# Antibody replacements against a VbhA domain protein

The target is an antitoxin VbhA domain-containing protein from Paenibacillus.

Target sequence: MAVKKTLKTEARSISAPRYALDELETHAKELFEVRAEVLAGAMYGADGELFTVTEVKERIQQFMKAKVD

Starting antibody Fv, with heavy (HC) and light (LC) chains each numbered sequentially: VH: QVQLVQSGAEVKKPGASVKVSCRASGYTSSSLDISWVRQAPGQGLEWMGWINSYDGEADYSQKLQGRVTMTTDTSTNTVYMELRTLQSDDTAVYYCARSLLFPDGGLYIQLIYVWGQGTTVTVSS VL: DVVMTQSPLSLPVTLGQPASISCRSSQSLLSGSGKSYLNWFQQGPGQSPRRLIYKASNRDSGVPDRFSGSGSGTDFTLKISRVEAEDVGVYYCMQGLNIPPTFGGGTKVEIK

Modelled complex:
Amino acid sequence: MAVKKTLKTEARSISAPRYALDELETHAKELFEVRAEVLAGAMYGADGELFTVTEVKERIQQFMKAKVD
Amino acid sequence: QVQLVQSGAEVKKPGASVKVSCRASGYTSSSLDISWVRQAPGQGLEWMGWINSYDGEADYSQKLQGRVTMTTDTSTNTVYMELRTLQSDDTAVYYCARSLLFPDGGLYIQLIYVWGQGTTVTVSS
Amino acid sequence: DVVMTQSPLSLPVTLGQPASISCRSSQSLLSGSGKSYLNWFQQGPGQSPRRLIYKASNRDSGVPDRFSGSGSGTDFTLKISRVEAEDVGVYYCMQGLNIPPTFGGGTKVEIK
């Protein structure tokens, strides 16, 4: 049975949607449960202009681990 | 901050088409998901479809399939919604709204949060 | 499609008194991660909708703390602790978990 009209249920494999960092920063609390400043810090120096939500989550986790004493 | 500015009001006859524009500003990238939602006079909100402003991939409500086309012009950060074969019950305010597909549990959740000012389309016989 | 049912359809309220709006979905809005993807929007007279609440209970930026959302799964409530004149308008719930996203029929809040 076909799943609802999501990117996963289309007739082809589709990459996760990518968004600009300033767009993701506007919604940092909603998407990542961090303040925008934390997101900016975690993404500092990241390669590229567009990112998936998952990529950003992973970089935030690494950033937050590095700041734990 | 994303701001969405829509084209002006339209008056159309039954059988005609209307094309509404939605220009996004206040950000540095053209990769946004835009939903279109309409509201007939004194009625609630009806989702019409969605388009990604960067690659033009779109998905339409089943009710409007075949009558609606959404397109994009990345050079101006503008998306367009065209509704064909207009009837009187297509009279509504048409909104564009910023959307985002958020992954959770193997599915994408549709977020809708920043709305344009609306475009009134009147279809009178 | 997921049907969203709001009650009441019309809610006259005395200034400064509380208001409560119910939203029920025809199927659960819990994701695999246990979050309820239910949103509340406010539409003032002649205005575009404005998001108030996301994920059932989180206030959007700039939304006064007199607004609160609660509920999980299929039953949700929006409360205004003290209604002010600026709160007049129509309130809509929306689900984003299932495509197409769908809205409740609206609740008109007005001052009596």
């Amino acid at each position: 049975m076909a799943v609802k009209k999501t990117l996963k249920t289309e007739a082809r494999s589709i990459s996760a949607p990518r968004y600009a960092l300033d767009e993701l920063e506007t919604h940092a609390k909603e998407l990542f449960e961090v303040r925008a400043e934390v997101l900016a810090g975690a993404m500092y120096g990241a390669d590229g202009e567009l990112f998936t939500v998952t990529e950003v989550k992973e970089r935030i986790q690494q950033f937050m681990k590095a700041k734990v004493d | 901050q994303v701001q969405l500015v829509q084209s002006g009001a339209e008056v159309k006859k039954p059988g005609a088409s209307v094309k509404v524009s939605c220009r996004a500003s206040g950000y540095t990238s053209s990769s946004l998901d835009i939903s279109w939602v309409r509201q007939a006079p004194g009625q609630g909100l009806e989702w019409m479809g969605w388009i990604n402003s960067y690659d033009g991939e779109a998905d339409y409500s089943q009710k409007l399939q075949g009558r609606v086309t959404m397109t994009t012009d990345t050079s101006t950060n503008t998306v367009y919604m065209e509704l064909r074969t207009l009837q009187s019950d297509d009279t509504a305010v048409y909104y564009c709204a910023r959307s985002l597909l958020f992954p959770d549990g193997g599915l994408y959740i549709q977020l809708i949060y920043v709305w344009g000012q609306g475009t009134t389309v009147t279809v009178s016989s | 499609d997921v049907v969203m049912t709001q009650s009441p359809l019309s809610l006259p309220v005395t200034l400064g008194q509380p208001a409560s709006i119910s939203c029920r979905s025809s199927q659960s809005l819990l994701s695999g991660s246990g979050k309820s993807y239910l949103n509340w929007f406010q539409q003032g007279p002649g205005q575009s909708p404005r998001r108030l609440i996301y994920k059932a209970s989180n206030r959007d930026s700039g939304v006064p703390d007199r607004f609160s959302g609660s509920g999980s799964g299929t039953d949700f409530t929006l409360k205004i602790s003290r209604v002010e004149a600026e709160d007049v308008g129509v309130y809509y719930c929306m689900q984003g978990l299932n495509i197409p996203p769908t809205f409740g029929g609206g609740t008109k809040v007005e001052i009596k």

All structures and binding effects here are computed estimates, untested by experiment.

## HC P103N and LC Y54W/N98H

How would HC P103N with LC Y54W/N98H affect complex formation?

Result: Complex formation is predicted to be disfavoured, so the starting design remains the current lead. In CDR-H3, N103 gives up proline's packing on target V53, and neighbouring F102 loses target K57. LC framework W54 covers target K29 as well as E30, while LC H98 makes no steady contact. Losing nonpolar packing may outweigh the larger ring's reach.

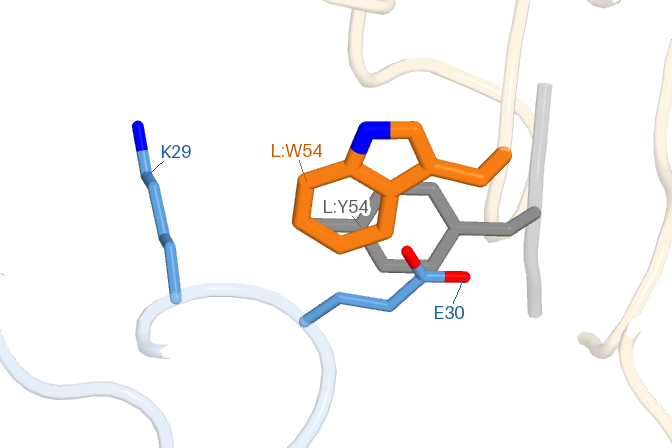
LC Y54W near target K29 and E30, with the old side chain gray, the new one orange and target residues blue. In every panel, a dashed line is a polar contact in that particular model; the description keeps to bonds found in a majority of the models.

## HC L100D/G106Y

Say we engineer HC L100D/G106Y into the binder: gain, loss, or no real change in binding?

Result: A large predicted loss. The candidate has no reliably modelled placement. Of these CDR-H3 residues, G106 has no steady contact in the current lead, but L100 rests on target Y19 and L31. Burying a charge there is probably costly, though replacing a flexible glycine could also distort the loop.

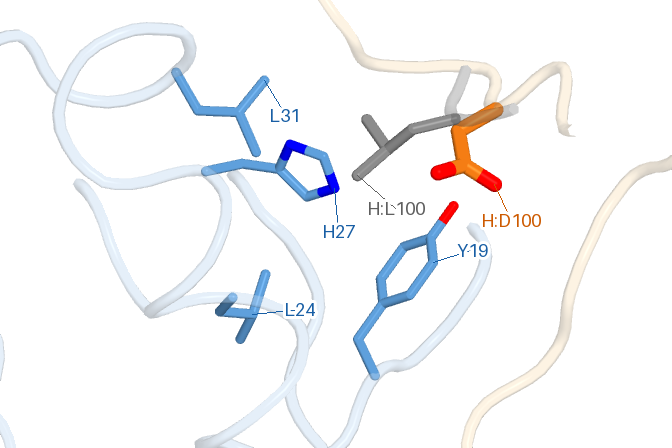
HC L100D with target Y19, L24, H27 and L31.

## HC L100V/L107S

Does the HC L100V/L107S variant lose affinity for the target?

Result: Yes, predicted affinity falls. V100 still meets target Y19 and L31, while S107 loses a faint contact with target T6. The binder shifts, and HC F102 and Y108 lose target K57 and P17, respectively. Shorter valine may fill its site less well.

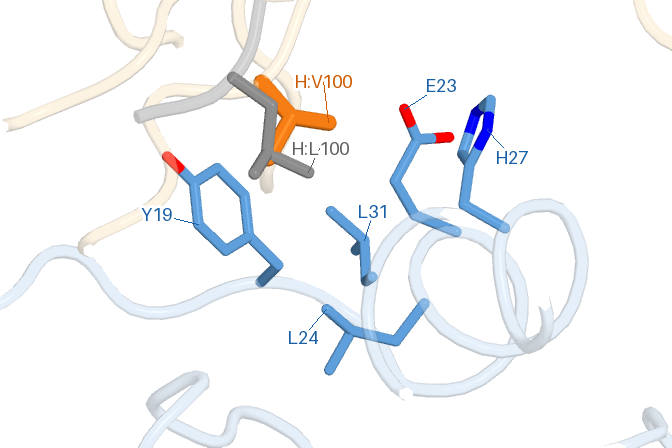
HC L100V with target Y19, H27 and L31.

## HC L107R and LC S33E

If HC L107R and LC S33E were the only differences from the current lead, would binding remain the same?

Result: No, it is predicted to increase, and this candidate becomes the current lead. In CDR-H3, R107 trades leucine's glancing contact with target T6 for a salt bridge to target E10. Position 33 in CDR-L1 has no steady contact before or after. The charge pair may help, but neither replacement is tested alone.

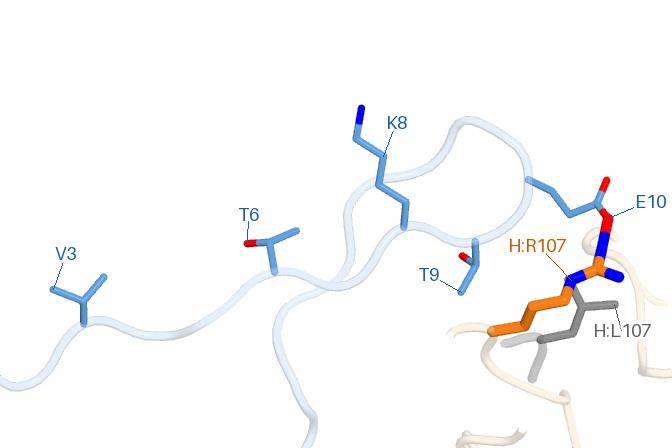
HC L107R with target T6 and E10.

## HC D59E/L101I and LC Y54R

What is the outlook for complex formation with HC D59E/L101I and LC Y54R?

Result: It is predicted to be strongly disfavoured, with no dependable binding arrangement. HC D59, in CDR-H2, has no steady contact to lose. HC L101, however, packs on target P17 and hydrogen-bonds through its backbone to target Y19, and LC Y54 lies against target E30. Branching near the backbone or removing the ring could upset these contacts.

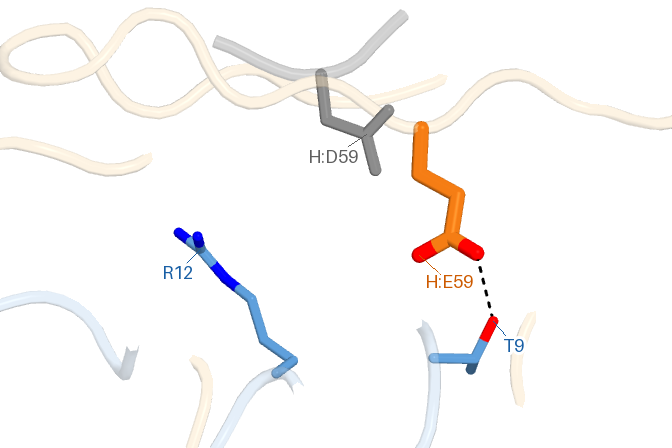
HC D59E with target T9 and R12.

## HC S29G/L32F

Suppose we introduce HC S29G/L32F: gain, loss, or no real change?

Result: A predicted gain, giving a new current lead. In CDR-H1, G29 drops slight contacts with target A20 and D22, and F32 packs on target E23 as leucine does. The bridge from HC R107 to target E10 disappears, so it seems dispensable. The contacts do not explain the gain.

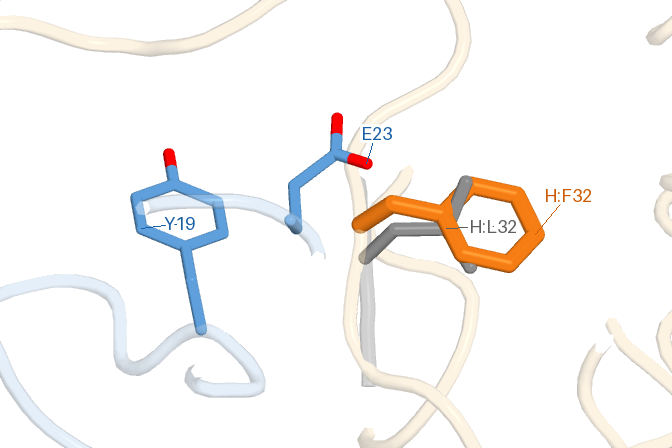
HC L32F with target Y19 and E23.

## HC S30R/S31R

Does HC S30R/S31R cost the binder affinity?

Result: Yes, affinity is predicted to drop. In the current lead, S31 hydrogen-bonds to the backbone of target R18 and A20 and packs on target Y19 and L50. R31 keeps only L50, R30 finds no steady partner, and the binder moves. This stretch of CDR-H1 may sit too close to the target for long, charged side chains.

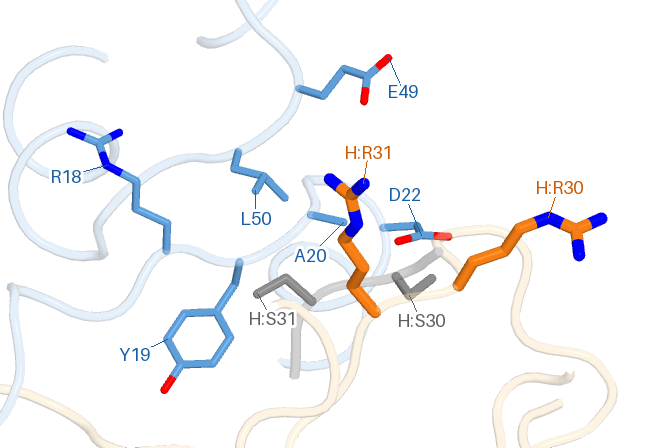
HC S30R/S31R with target R18, Y19, A20 and L50.

## HC L100V and LC Y54R

Would binding stay the same with only HC L100V and LC Y54R changed?

Result: No, it is predicted to decrease sharply. HC V100 retains target Y19 and L31, and LC R54 packs on target E30 without forming a salt bridge. The contacts barely change and leave the drop unexplained. Both replacements have appeared in earlier losing candidates, and either could contribute.

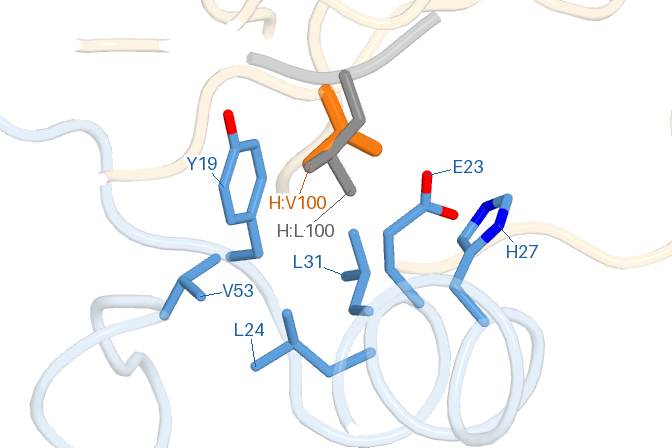
HC L100V with target Y19, H27, L31 and V53.

## HC W50Y/R98Y/Y113D

How would HC W50Y/R98Y/Y113D affect complex formation?

Result: It is predicted to be disfavoured. At the base of CDR-H3, Y98 swaps the salt bridge to target E23 for a hydrogen bond and packing on E23 and H27. D113 keeps a hydrogen bond to target H27 but loses the ring packing and the bond to E23. Y50, in CDR-H2, only grazes target Y19, and the binder shifts. Removing a positive charge and adding a negative one probably suits this acidic helix poorly.

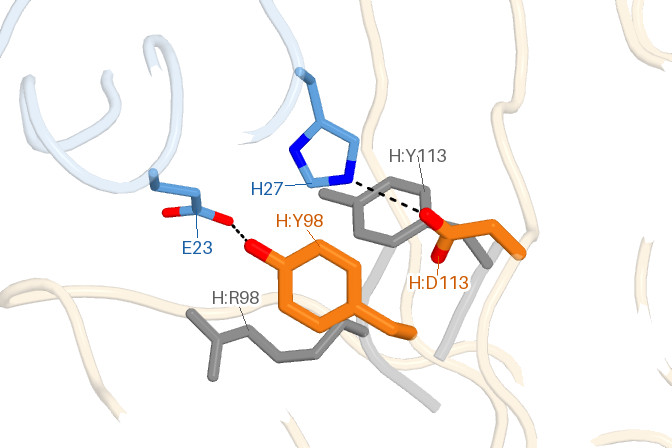
HC R98Y/Y113D with target E23 and H27.

## HC S31Y and LC E33W/Y54E

Say we build in HC S31Y and LC E33W/Y54E: gain, loss, or no real change?

Result: A large predicted loss, with no trustworthy placement on the target. Tyrosine may crowd the target backbone at R18 and A20, where HC S31 fits, while LC E54 would put an acid beside target E30. LC E33 has no steady contact in the current lead, so the role of W33 is unclear.

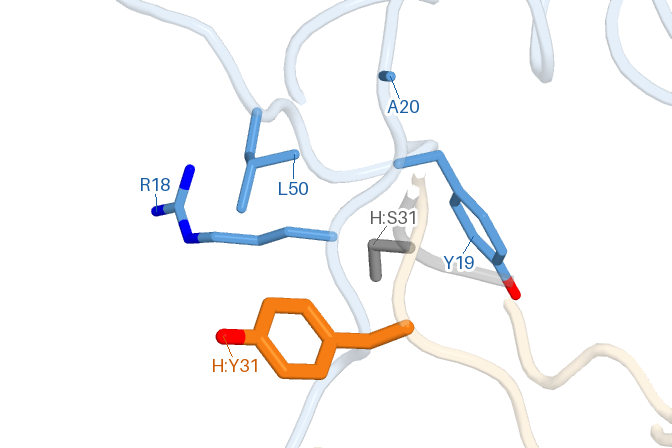
HC S31Y with target R18, Y19, A20 and L50.

## HC L101M and LC Y54V

Does the variant with HC L101M and LC Y54V lose affinity?

Result: Yes, predicted affinity falls steeply. HC M101 preserves the packing on target P17 and the backbone bond to target Y19. LC V54 hardly reaches target E30, and neighbouring LC K55 loses its salt bridge to target E33. The missing ring is the likelier cause, though it is not isolated.

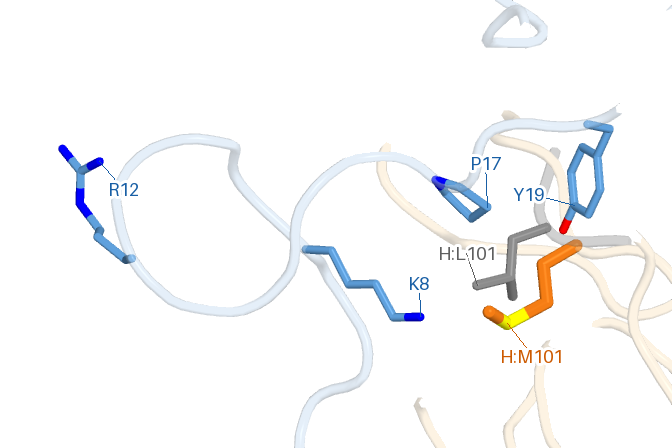
HC L101M with target P17 and Y19.

## HC S30Q/L100H/Y108R

If only HC S30Q/L100H/Y108R changed, would binding remain the same?

Result: No, a large decrease is predicted. Q30 reaches target L50, and H100 keeps target Y19 and L31 while adding H27 and a hydrogen bond to E23. However, R108 in CDR-H3 abandons target P17, and the shifted binder loses the backbone bond between HC S31 and target A20. Extra contacts apparently cannot compensate for polar groups at nonpolar sites.

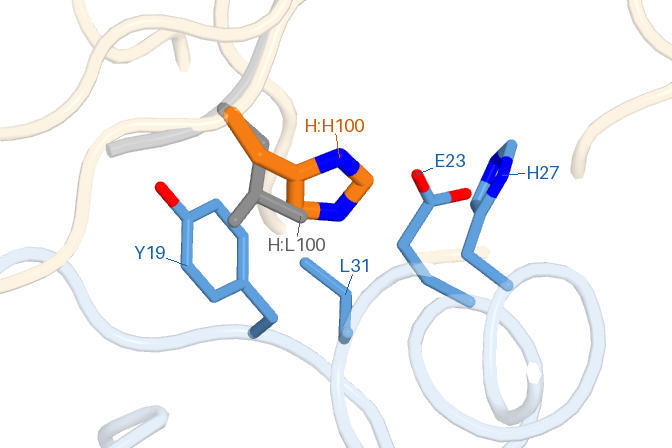
HC L100H with target Y19, E23, H27 and L31, the old binder overlaid on the new pose.

## HC D33V/A58D

What would HC D33V/A58D do to complex formation?

Result: It is predicted to be favoured, and this candidate becomes the current lead. In CDR-H1, V33 gives up a hydrogen bond to target Y19 but packs on both Y19 and P17. D58, in CDR-H2, loses a faint contact with target K8. As the binder shifts, HC Y27 engages target E23 and T26, while HC S31 and F32 lose contacts. Valine may suit the two target rings better than a charge, although both replacements could contribute.

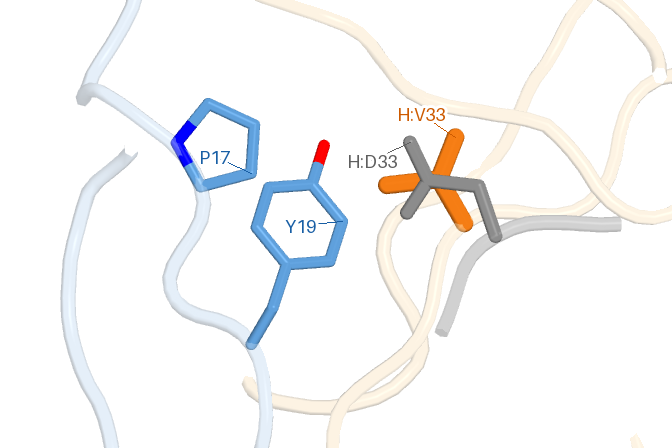
HC D33V with target P17 and Y19.

## HC R98N and LC Y54N

Suppose we install HC R98N and LC Y54N: gain, loss, or no real change?

Result: A large predicted loss. HC N98 reduces the salt bridge with target E23 to a hydrogen bond, and LC N54 still touches target E30, but without a ring. The binder moves, and HC Y27 leaves target D22 and T26. Small amides seem poor substitutes for the charge and the flat surface.

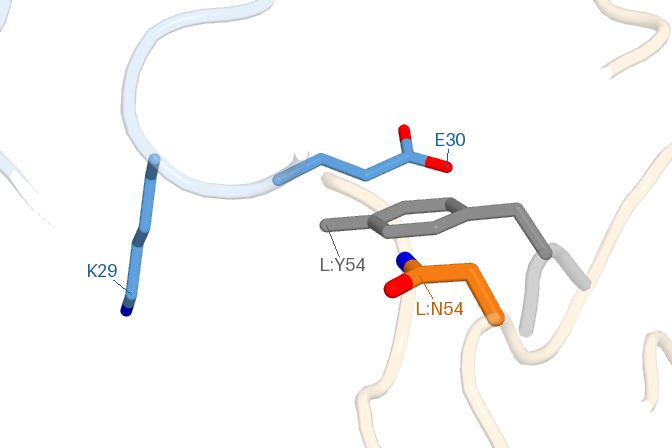
LC Y54N with target K29 and E30.

## HC G56P/R98L

Does the HC G56P/R98L variant lose affinity?

Result: Yes, predicted affinity drops greatly. L98 cannot pair with target E23 and makes no steady contact, and the shifted HC Y27 again loses target D22 and T26. Position 56 in CDR-H2 has no steady contact either way, though proline could strain the loop. Every candidate lacking HC R98 fares worse, suggesting its charge matters.

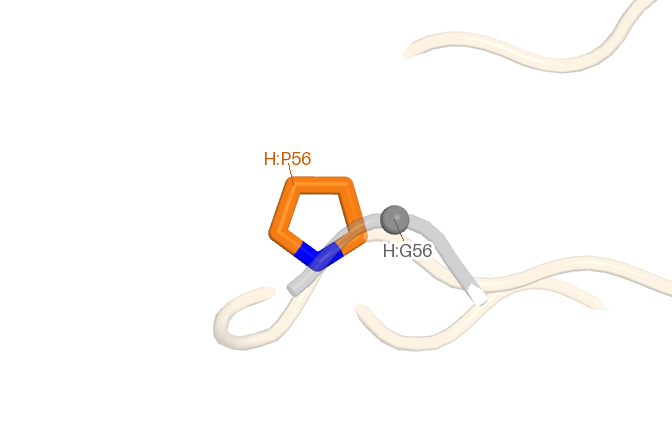
HC G56P, with no target residue close enough to draw.

## HC Y108F and LC Y54H

With HC Y108F and LC Y54H as the only differences, would binding remain the same?

Result: Yes, it is predicted to stay about the same, and the current lead is kept. HC Y108 now rests on target I14, and F108 keeps that contact and adds target A16. LC H54 packs on target E30 as tyrosine does. Neither hydroxyl seems essential when a ring of similar size remains.

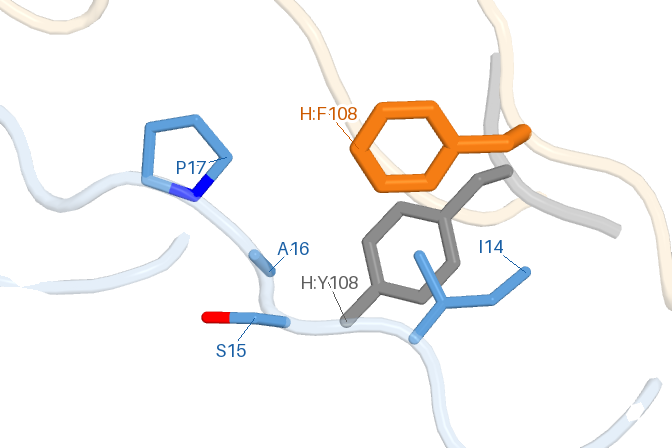
HC Y108F with target I14, A16 and P17.

## HC T28S/L111Q and LC K35N

How would HC T28S/L111Q with LC K35N affect complex formation?

Result: It is predicted to be favoured, making this candidate the current lead. HC S28 keeps both hydrogen bonds to target D22. In CDR-H3, Q111 turns leucine's packing on target E30 into a hydrogen bond, while N35 in CDR-L1 gives up a salt bridge to target E33. An amide plausibly suits the acidic E30, but with three replacements and a shifted binder, the credit is uncertain.

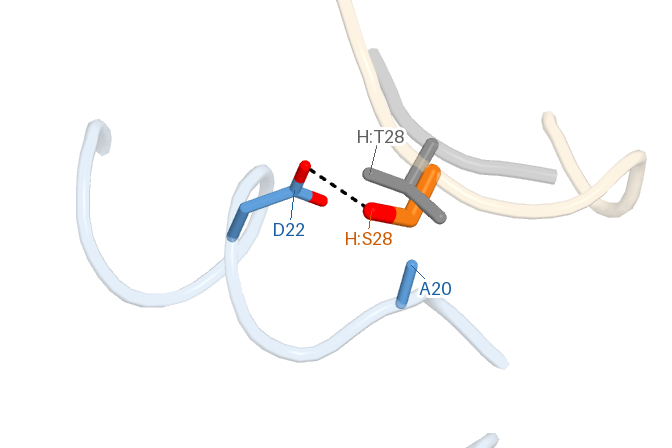
HC T28S with target A20 and D22.

## HC S31A/Y108M

Say we make HC S31A/Y108M: gain, loss, or no real change?

Result: No real change is predicted, so the current lead stands. A31 loses the hydrogen bond to the backbone of target R18 but keeps target L50, and M108 still packs on target I14. HC D59 gains a salt bridge to target R12, which may offset the lost bond. Small size at 31 and nonpolar character at 108 appear sufficient.

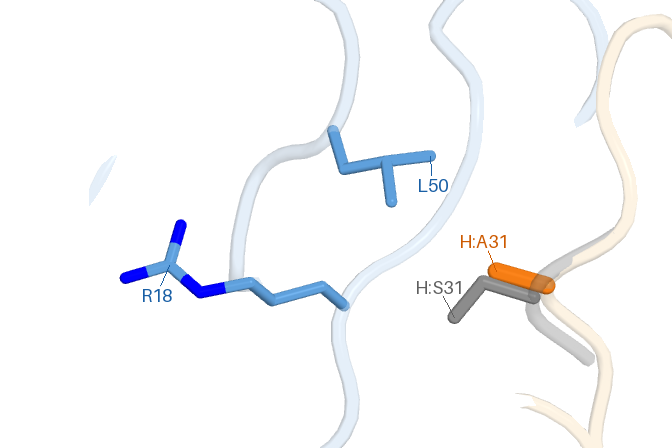
HC S31A with target R18 and L50.

## The final design and what the target wants

The best design carries HC T28S/S29G/L32F/D33V/A58D/L107R/L111Q and LC S33E/K35N. Its interface is confidently modelled, and it is predicted to bind far better than the start.

Final sequence: VH: QVQLVQSGAEVKKPGASVKVSCRASGYSGSSFVISWVRQAPGQGLEWMGWINSYDGEDDYSQKLQGRVTMTTDTSTNTVYMELRTLQSDDTAVYYCARSLLFPDGGRYIQQIYVWGQGTTVTVSS VL: DVVMTQSPLSLPVTLGQPASISCRSSQSLLSGEGNSYLNWFQQGPGQSPRRLIYKASNRDSGVPDRFSGSGSGTDFTLKISRVEAEDVGVYYCMQGLNIPPTFGGGTKVEIK

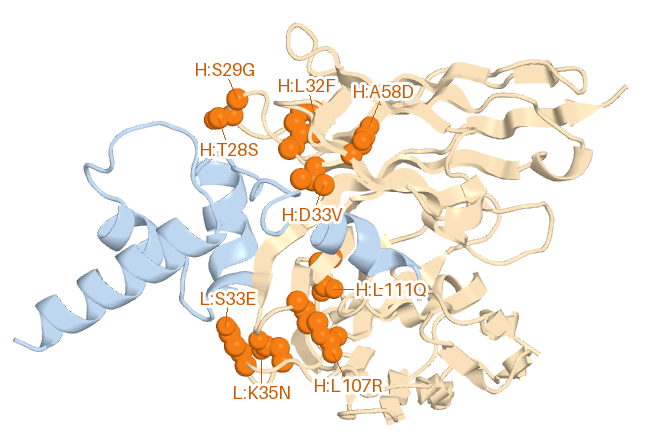
The final complex, with the target pale blue, the binder pale orange and side chains that differ from the start as orange spheres.

The predictions favour a nonpolar core, with HC V33, L100, L101 and F102 covering target P17, Y19, L31 and V53. Leucine is the safest choice at HC 100, where candidates with aspartate, valine or histidine all fare worse. HC 108, against target I14, accepts tyrosine, phenylalanine or methionine. HC 31, beside target R18 and L50, appears best kept small.

Along the target's acidic helix, the predictions favour positive charges and hydrogen-bond donors: HC S28 at D22, HC Y27 at T26, HC R98 and Y113 at E23, and HC Q111 and LC R51 at E30. LC 54 appears to need a modest aromatic ring against target E30, either tyrosine or histidine. At the edge, LC K55 pairs with target E33, and LC E33 with target K57.

Because replacements come in groups, these preferences are inferences. They argue against polar groups in the core, bulk at HC 31, removing HC R98, and nonaromatic residues at LC 54.